A histidine near the start of a helix, with a proline just before it and a glutamate just after, gives this target's binding site its character: aromatic, able to hydrogen bond, and next to a negative charge. The target is a DUF732 domain-containing protein from Mycobacterium, and the sequence shown may be one domain of it. The binder is an antibody Fv, with its heavy chain marked H: and its light chain L:. Structures and outcomes here are all computed, not measured; they are plausible, but no experiment has checked them.

Target sequence: MSTAGVLSAPLAEADQADDAFIATLEQHGLIVTDTSAFIAMGRAACGRLDKGQTPVAAALSVARDSDLSPHEAGYFIASSINSYCPQHKNLLPRH

Starting binder: VH: QVQLQQWGAGLLKPSETLSLTCGVYGESISNHFWSWVRQPPGKRLEWIGEIHHLGNILYHPSLKSRVTISLDMSKNQFSLNLTSVTAADTAVYFCARIDMRHRHALDPWGQGTLVTVSS VL: DIQMTQSPSFVSASVGDRVTITCRASQGIKTFLAWYQQKPGKAPKLVIYAASNLQSGVPSRFSGSGSGTEFTLTISSLQPEDFATYYCQHAHDVYSFGQGTKLEIK

Here is the predicted structure of the unmutated complex.
């Protein structure tokens, strides 16, 4: 790839967001068994929310399709919103 | 080591609101999920609900309409409100930390507060 | 809602005995299972997490096993401080506790 600088900038930003997402999950004690799979699931969760799925429904889908518990999946969706689709933050319960 | 201390009024009349607070010492409340559990006299432990600073809240379905759990990040505390109490709400109430690394086991626990609802 | 059933409800045993307590879940809970020890007037203490992992500071005579729906807590050689009530708890979806097993000195 002769234009590495151009490709590196978009990849560096994506890597940075992905690294921060994984670090947040691990900081809170969620066991990340496959980093790339968890990143893909987190980004896919935002796609589901974009299409109108509720955070609860998205969490249940994650729990069904992974080794996560419903509790872990709920936290996973909240973290995914915070990392990848902050426009959906209003869908989270207020504290 | 992380320690939880709890406080609040222990004697209520029917229809009043139960209000308890749990102070977290030795770590930031943002690091974990936090829970309330109760134990009626001579009975098993009953989980009430949980909260996380990102706004994740979950309540036991049987209590959902009456319970509110809140976080106060500036004081490093979380609280329990249970409205419209009856004698059935008489119990020792505990706060506890939920640890995801331990598959959501509860550790440590607060010292417990006996709440009695008069008849 | 997942029901947790402990057996036995009561054990009378002597110092040095081996005791096994069983917990059964009405549905599969993988390894989202913990065991707690509670003495009168005190908060519960975590003994075993994730079905089989010993909590820090708990003596090695305690062990846990199982997955899915059947779980056990074993104390290999009872000590005087082990007489208490023991509860299992699942954390798979909402939390639910077993009814407890009271372990008393014979």
């Amino acid at each position: 790839m002769s234009t590495a600088g151009v490709l590196s900038a978009p990849l560096a930003e994506a890597d940075q967001a992905d690294d921060a997402f994984i670090a947040t999950l691990e900081q809170h004690g969620l066991i990340v068994t496959d980093t790339s799979a968890f990143i893909a699931m987190g980004r896919a969760a935002c796609g589901r929310l974009d299409k109108g799925q509720t955070p609860v429904a998205a969490a249940l889908s994650v729990a069904r399709d992974s080794d996560l518990s419903p509790h872990e999946a709920g936290y996973f969706i909240a973290s995914s919103i915070n990392s990848y689709c902050p426009q959906h933050k209003n869908l989270l319960p207020r504290h | 080591q992380v320690q939880l201390q709890q406080w609040g009024a222990g004697l209520l009349k029917p229809s009043e609101t139960l209000s308890l607070t749990c102070g977290v010492y030795g770590e930031s409340i943002s690091n974990h999920f936090w829970s309330w559990v109760r134990q009626p006299p001579g009975k098993r432990l009953e989980w009430i609900g949980e909260i996380h600073h990102l706004g994740n809240i979950l309540y036991h379905p049987s209590l959902k309409s009456r319970v509110t759990i809140s976080l106060d990040m500036s004081k490093n505390q979380f609280s329990l409100n249970l409205t419209s109490v009856t004698a059935a709400d008489t119990a020792v109430y505990f706060c506890a930390r939920i640890d995801m690394r331990h598959r959501h086991a509860l550790d440590p626990w607060g010292q417990g507060t006996l709440v009695t609802v008069s008849s | 809602d997942i029901q947790m059933t402990q057996s036995p409800s009561f054990v009378s045993a002597s110092v040095g005995d081996r005791v096994t307590i069983t917990c059964r879940a009405s549905q599969g809970i993988k390894t989202f299972l913990a065991w707690y020890q509670q003495k009168p007037g005190k908060a519960p203490k975590l003994v075993i997490y994730a079905a089989s992992n010993l909590q820090s500071g708990v003596p090695s005579r305690f062990s846990g096993s199982g997955s899915g729906t059947e779980f056990t807590l074993t104390i290999s050689s009872l000590q005087p401080e082990d007489f208490a009530t023991y509860y299992c708890q699942h954390a798979h979806d909402v939390y639910s506790f077993g009814q407890g097993t009271k372990l008393e000195i014979k």

Residues are numbered sequentially along each chain as shown. The histidine is target His71, between Pro70 and Glu72. Nearby lie the loop residues Asp67 to Ser69, the helix residues Val56, Ala59, Gly74 and Tyr75, and, near the far end of the chain, Pro93 and His95. Each mutant below is compared with the running best, which at the outset is the starting binder.

Would H:His104 to Asp, in the third heavy-chain loop (CDR-H3), disrupt binding to the target?

Prediction: no, it enhances binding, and the mutant becomes the running best. The starting binder has no confidently modelled placement, so there are no old contacts to compare. In the mutant, H:Asp104 hydrogen bonds to target Ser69 and His71 and lies against His71. An acid probably suits these polar partners, although Glu72 close by carries the same charge.

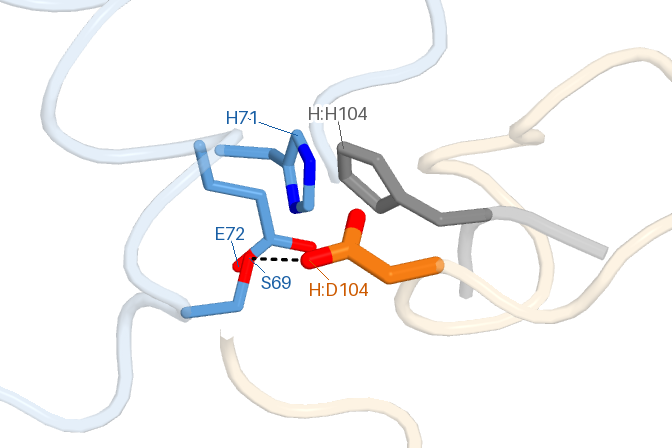
Close-up of H:His104 to Asp, with the old side chain in gray, the new one in orange, and target residues Ser69, His71 and Glu72 in blue. Here and below, any dashes link polar atoms that lie close in one sampled model; the description keeps to bonds found in a majority of the models.

Does the double mutant H:His32 to Tyr (CDR-H1) with H:Arg101 to Ile (CDR-H3) outperform the running best at binding?

Prediction: no, it underperforms by a wide margin, and the running best stands. Before, H:His32 only grazes target His28, while H:Arg101 hydrogen bonds to the backbone of Glu26, pairs backbone to backbone with Gly29 and rests on it. Afterwards the model finds no reliable placement. Isoleucine cannot replace arginine's polar reach, a likely factor, but the two mutations are not separated.

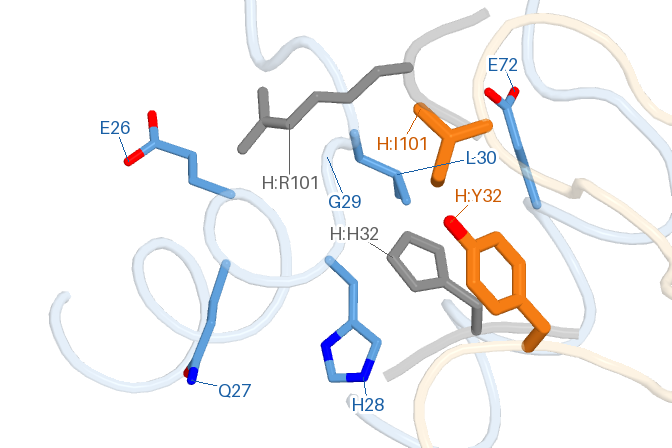
Close-up of H:Arg101 to Ile and H:His32 to Tyr, with target residues Glu26 to Leu30 and Glu72.

Determine whether the H:His53 to Phe mutant, changed in CDR-H2, retains, exceeds, or falls short of the binding of the running best.

Prediction: it falls short, so H:His53 stays. The histidine's backbone pairs with the backbone of target His95; the phenylalanine merely grazes Pro93 and His95. Contacts to Gly29, Glu72 and Pro70 made by other binder residues also disappear. Perhaps the added nonpolar surface does not repay the lost hydrogen bonding.

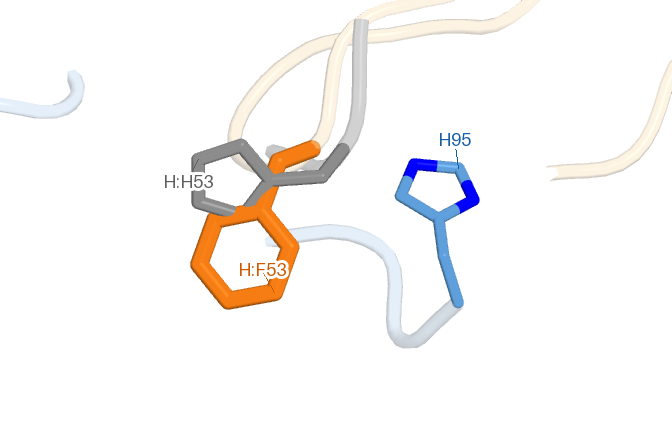
Close-up of H:His53 to Phe beside target His95.

What consequence do H:Ser30 to Gly (CDR-H1) and H:Gly55 to Ala (CDR-H2), made together, have for binding?

Prediction: almost none; binding is about the same, and neither mutation is carried forward. H:Ser30 grazes target His28, whereas H:Gly30 gives it a backbone hydrogen bond. H:Gly55 loses its backbone hydrogen bond to His95, and H:Ala55 makes only light contact with residues including Gly74, Tyr75 and Ala78. The gains and losses may roughly cancel.

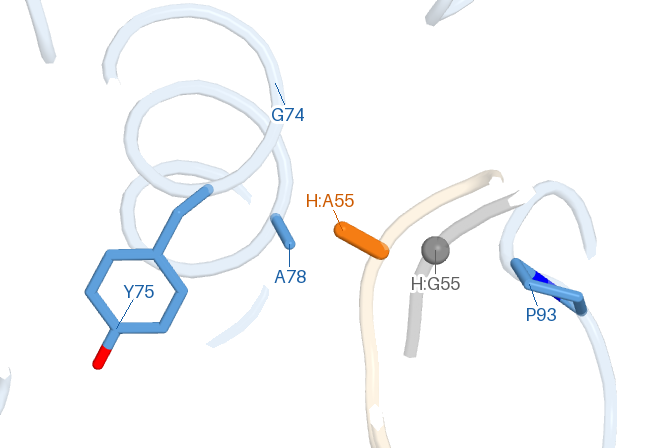
Close-up of H:Gly55 to Ala, with target residues Gly74, Tyr75, Ala78 and Pro93.

Do H:Arg103 to Lys (CDR-H3) and L:Asp93 to Tyr (CDR-L3) together make this binder a better binder?

Prediction: no, a worse one, and the running best is unchanged. H:Arg103 forms salt bridges with target Asp67 and Glu72 and hydrogen bonds to the backbone of Asp67. Lysine keeps that hydrogen bond and the Glu72 bridge but loses the bridge to Asp67. L:Tyr93 gains contact with Leu60. The lost charge pairing may outweigh this gain, though the pair cannot assign blame.

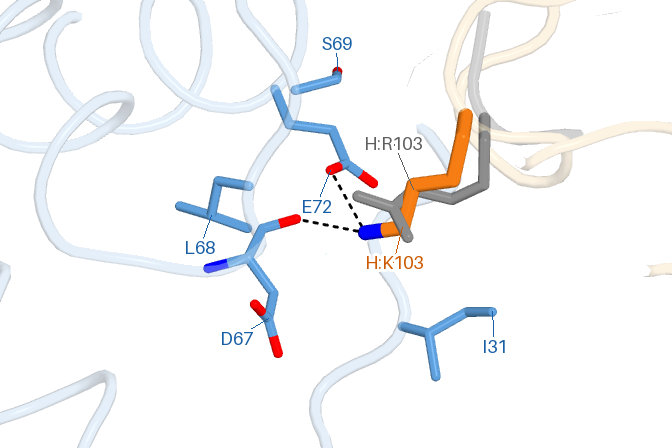
Close-up of H:Arg103 to Lys, with target residues Ile31, Asp67, Leu68, Ser69 and Glu72.

Would H:Arg101 to Asn, a single mutation in CDR-H3, disrupt binding to the target?

Prediction: yes, binding is weakened, and arginine is retained. H:Asn101 still rests on target Gly29, but the side chain's hydrogen bond to the backbone of Glu26 is gone, as is the backbone pairing with Gly29. Asparagine is polar too, but shorter, which may be why it cannot keep the Glu26 contact.

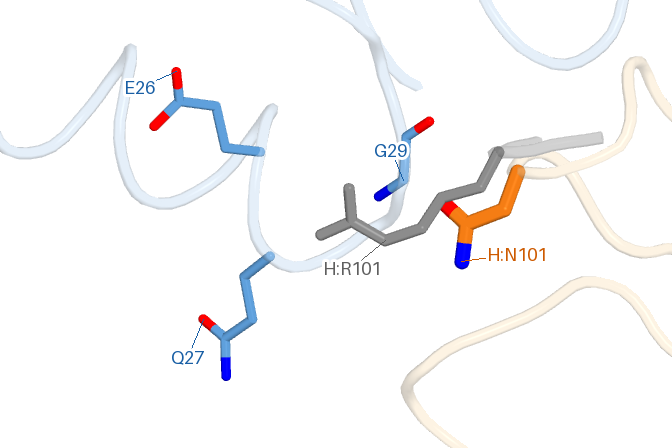
Close-up of H:Arg101 to Asn, with target residues Glu26, Gln27 and Gly29.

Does the double mutant H:Ser30 to Tyr (CDR-H1) with H:Ile98 to Ser (CDR-H3) outperform the running best?

Prediction: no, it underperforms and is set aside. H:Tyr30 gains a firm contact with target His28, where serine only grazed it. H:Ile98 had lain against His71, and H:Ser98 has no steady contact with the target. Losing nonpolar surface at His71 may cost more than the tyrosine earns, but the two effects are entangled.

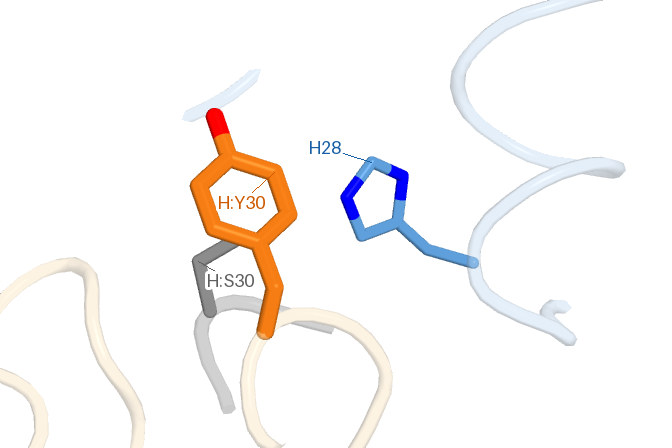
Close-up of H:Ser30 to Tyr beside target His28.

Determine whether H:Ser30 to Tyr combined with H:Phe33 to Leu, both in CDR-H1, retains, exceeds, or falls short of the running best's binding.

Prediction: it falls short, and both original residues remain. H:Tyr30 again lies against target His28. H:Leu33 still touches His71, as phenylalanine did, but H:Ile98 loses its contact there. Leucine lacks an aromatic ring to set against the histidine, a possible reason, though the tyrosine may contribute.

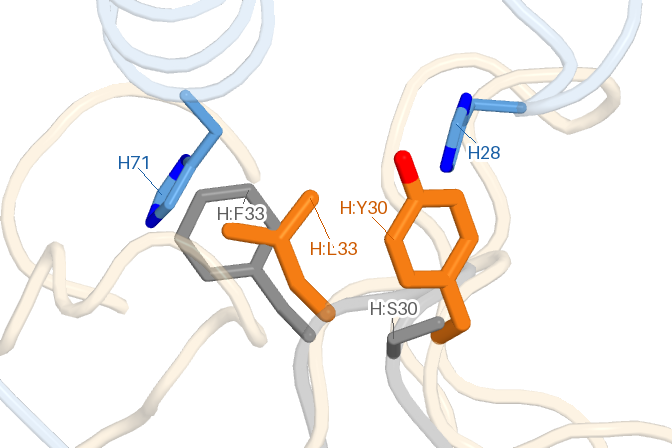
Close-up of H:Ser30 to Tyr and H:Phe33 to Leu, with target residues His28 and His71.

What consequence does L:Tyr95 to Lys, in CDR-L3, have for the binding of the binder to the target?

Prediction: binding becomes weaker, so the tyrosine stays. L:Tyr95 lies firmly against target His71; L:Lys95 only brushes it. H:Arg103 also loses its packing on Glu72. Here a single mutation is at work, and the loss of an aromatic surface facing the histidine is a reasonable explanation.

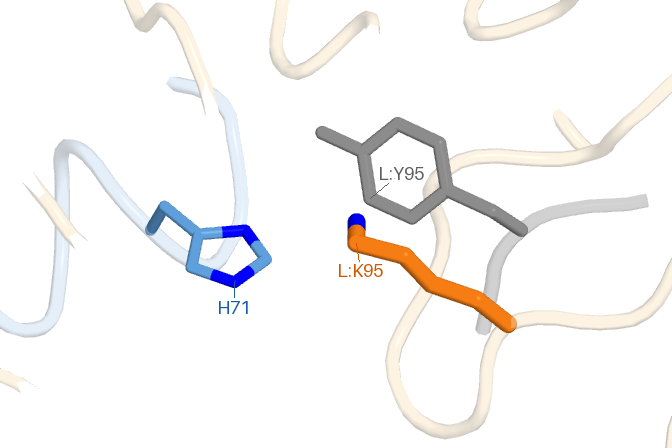
Close-up of L:Tyr95 to Lys beside target His71.

Do H:Arg101 to Ala (CDR-H3) and L:Phe32 to Lys (CDR-L1) make this binder a better binder?

Prediction: no, a much worse one, and the running best holds. H:Arg101 had its contacts with target Glu26 and Gly29, and L:Phe32 rested on Ser69. In the double mutant, no placement can be trusted. Alanine removes the arginine's charge and length while lysine puts a charge where a nonpolar ring sat; either could matter.

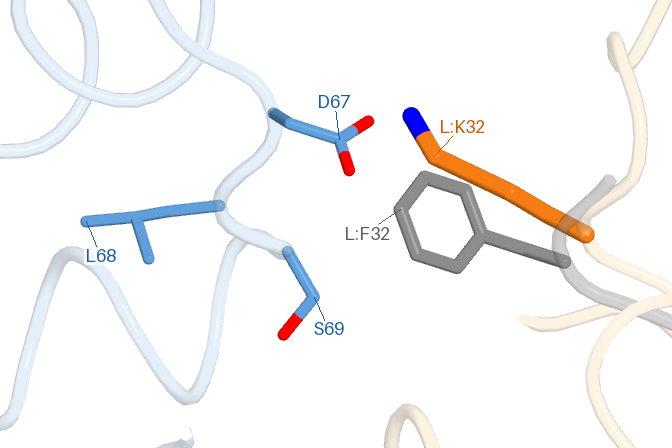
Close-up of L:Phe32 to Lys, the variant laid onto the earlier design's pose, with target residues Asp67, Leu68 and Ser69.

Would H:Leu54 to Glu and H:Gly55 to Val, neighbors in CDR-H2, disrupt binding to the target?

Prediction: no, they enhance it, and both enter the running best. H:Leu54 only grazed target Asn82, Leu92 and Pro93; H:Glu54 hydrogen bonds to Asn82. H:Val55 gives up glycine's backbone hydrogen bond to His95 but lies against Gly74 and Tyr75. A polar partner for Asn82 and added nonpolar surface both seem helpful, in shares that remain unknown.

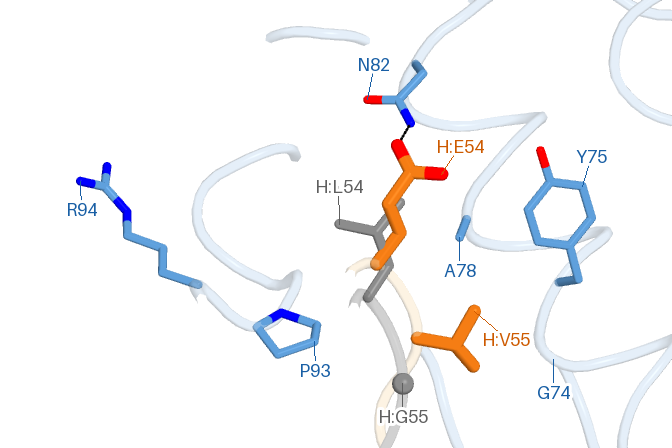
Close-up of H:Leu54 to Glu and H:Gly55 to Val, with target residues Gly74, Tyr75, Ala78, Asn82, Pro93 and Arg94.

Does the mutant with L:Ile29 to Val and L:Phe32 to Leu, both in CDR-L1, outperform the running best?

Prediction: yes, it outperforms, and both mutations are carried forward. Their own contacts hardly explain it: position 29 has no steady target contact before or after, and L:Leu32 rests on target Ser69 just as phenylalanine did. Elsewhere, H:Asn56 gains contact with Pro93 and H:Ile57 with His95, while H:Met100 trades His71 for Gly29. The cause stays open.

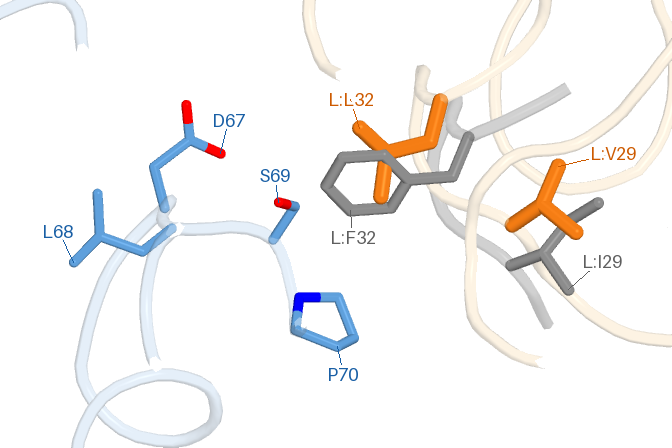
Close-up of L:Phe32 to Leu and L:Ile29 to Val, with target residues Asp67, Leu68, Ser69 and Pro70.

Determine whether L:Leu32 to Pro, a single CDR-L1 mutation, retains, exceeds, or falls short of the running best's binding.

Prediction: it falls short, and leucine remains. L:Pro32 has no steady contact with the target, so the packing on Ser69 is lost. L:Lys30 gains hydrogen bonds to the backbone of Ala63 and Ser66, but H:Arg103 loses its salt bridge with Asp67. Proline's smaller, more rigid side chain may fill this spot poorly.

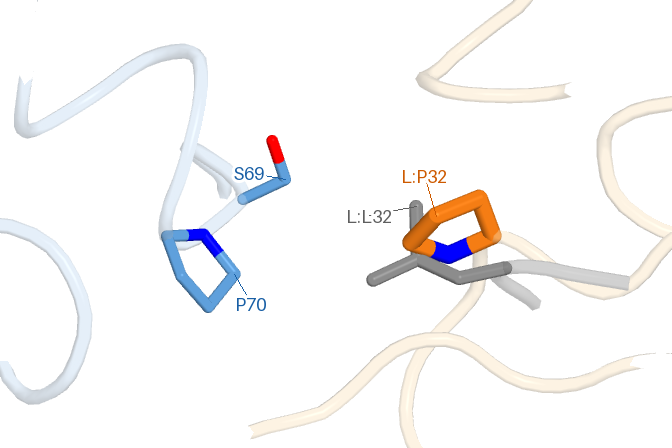
Close-up of L:Leu32 to Pro, with target residues Ser69 and Pro70.

What consequence do H:His32 to Ser (CDR-H1) and H:Ile98 to Pro (CDR-H3) have for binding when combined?

Prediction: little or none; binding is about the same, and the running best is kept. H:Ser32 grazes target His28 just as histidine did. H:Pro98 settles more firmly on His71 than isoleucine, but H:Val55 loses Tyr75 and H:Asn56 loses Pro93. These opposing shifts may balance.

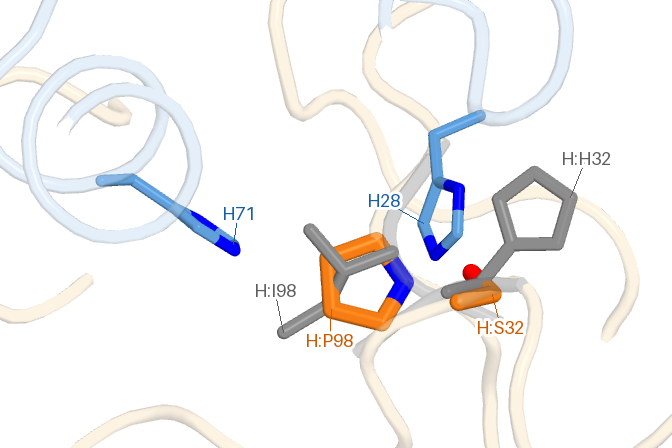
Close-up of H:Ile98 to Pro and H:His32 to Ser, with target residues His28 and His71.

Do H:Asn56 to Gly (CDR-H2) and H:Ile98 to Pro (CDR-H3) together make a better binder?

Prediction: no, a worse one, so neither is adopted. H:Asn56 lies against target Val56 and Pro93, while H:Gly56 only brushes Pro93. H:Pro98 again gains contact with His71. Since that proline was tolerated alongside a different mutation, suspicion falls on glycine's missing side chain, without proof.

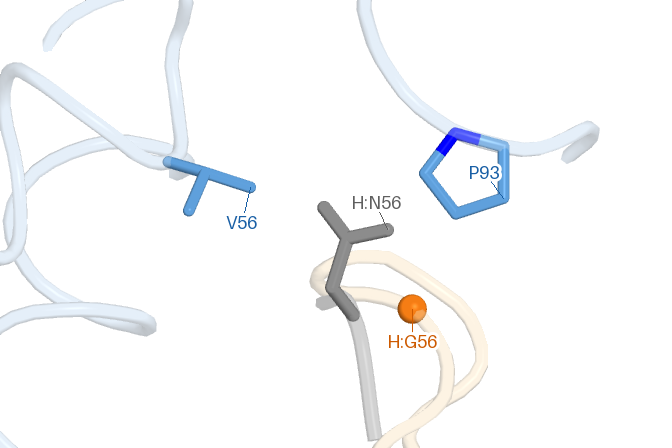
Close-up of H:Asn56 to Gly, with target residues Val56 and Pro93.

Would H:Asn31 to Pro (CDR-H1) and L:Leu32 to Asn (CDR-L1) disrupt binding to the target?

Prediction: yes, binding is weakened, and the running best is unchanged. H:Asn31 and its proline replacement both make only light contact around target His28. L:Leu32 rests on Ser69, but L:Asn32 just grazes Pro70, and H:Glu54 loses its hydrogen bond to Asn82. A polar side chain may suit the light-chain position poorly, though the heavy-chain proline could share the blame.

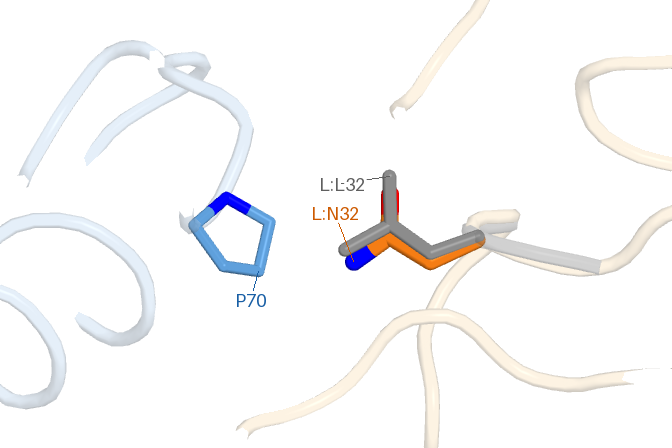
Close-up of L:Leu32 to Asn, the old binder laid onto the new pose, with target Pro70.

Does the double mutant H:Glu54 to Leu (CDR-H2) with H:Met100 to Ile (CDR-H3) outperform the running best?

Prediction: no, it underperforms, and both residues stay. H:Leu54 loses the hydrogen bond to target Asn82 and only grazes its neighbors. H:Met100 lies against His28, Gly29, Glu72 and Tyr75; H:Ile100 keeps His28 and Glu72, adds His71, and loses the other two. The missing polar contact is one plausible cause, the shorter side chain another.

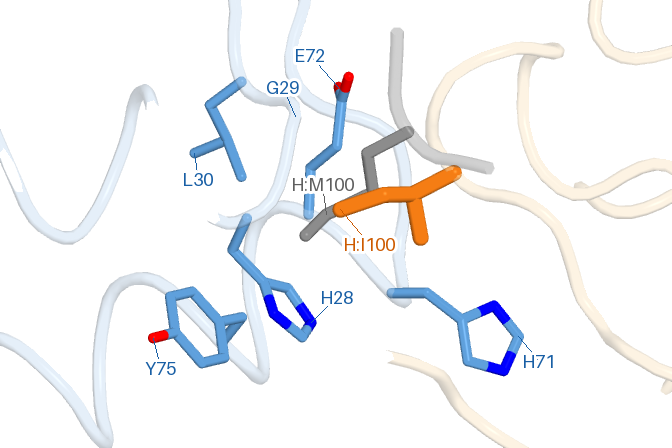
Close-up of H:Met100 to Ile, with target residues His28, Gly29, Leu30, His71, Glu72 and Tyr75.

Determine whether H:Asn56 to Trp, a single CDR-H2 mutation, retains, exceeds, or falls short of the running best's binding.

Prediction: it exceeds it, and tryptophan joins the running best. H:Asn56 touched target Val56 and Pro93; H:Trp56 lies across Val56, Ala59 and Gly74. Several contacts to His95 are lost, including the backbone pairing of H:His53. A large nonpolar ring system probably suits this mostly nonpolar patch well enough to make up for them.

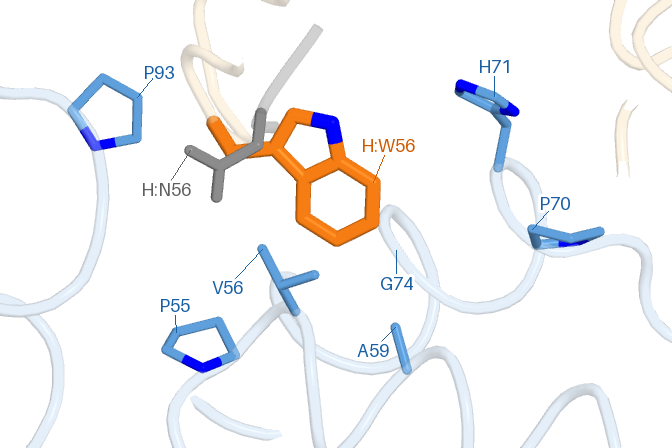
Close-up of H:Asn56 to Trp, with target residues Pro55, Val56, Ala59, Pro70, His71, Gly74 and Pro93.

This last mutant is the overall best. It combines H:Asp104, H:Glu54, H:Val55, L:Val29, L:Leu32 and H:Trp56, and its predicted binding is far better than the starting binder's, with a confidently modelled interface.

Final binder: VH: QVQLQQWGAGLLKPSETLSLTCGVYGESISNHFWSWVRQPPGKRLEWIGEIHHEVWILYHPSLKSRVTISLDMSKNQFSLNLTSVTAADTAVYFCARIDMRHRDALDPWGQGTLVTVSS VL: DIQMTQSPSFVSASVGDRVTITCRASQGVKTLLAWYQQKPGKAPKLVIYAASNLQSGVPSRFSGSGSGTEFTLTISSLQPEDFATYYCQHAHDVYSFGQGTKLEIK

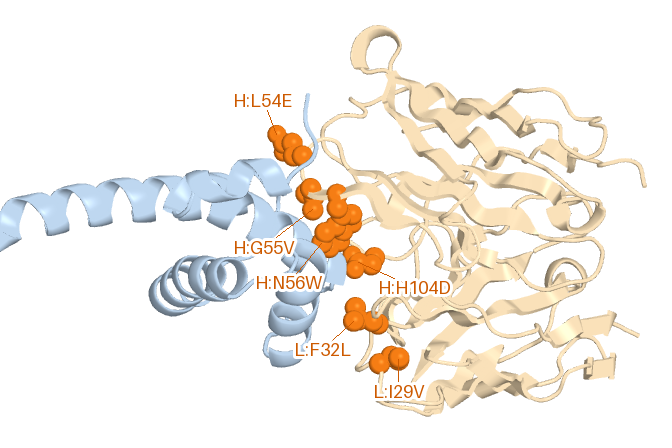
The whole final complex, target in pale blue and binder in pale orange, with side chains that differ from the start shown as orange spheres.

What does this target want from a binder? The predictions favor surrounding His71 with aromatic and nonpolar side chains plus an acid: H:Phe33, H:Ile98 and L:Tyr95 lie against it, and H:Asp104 hydrogen bonds to it and to Ser69. Lysine at L:95 is predicted to weaken binding. The evidence at H:33 and H:98 is less clear, because those mutations came in pairs, and proline at H:98 was tolerated in one of them.

Against the helix face of Val56, Ala59 and Gly74, the predictions favor a broad nonpolar residue at H:56, with tryptophan ahead of asparagine and glycine doubtful. Next to it, valine at H:55 and glutamate at H:54 did well as a pair, so their separate worth is unknown. Histidine at H:53 is favored over phenylalanine.

Near Asp67 and Glu72, arginine at H:103 looks preferable to lysine, though that test included a second mutation. Arginine at H:101 is also worth keeping: asparagine alone weakened predicted binding, and isoleucine and alanine appeared in pairs that fared far worse. Its role is less certain in the final model, where it has no listed contact.

At L:32, a medium-sized nonpolar side chain such as leucine is favored. Proline is predicted to be worse, and asparagine and lysine appeared only in losing pairs. Above all, the predictions advise against giving up nonpolar packing around His71 or charge pairing beside the acids for a new contact at the edge, such as tyrosine at H:30 against His28, which was in no improved design.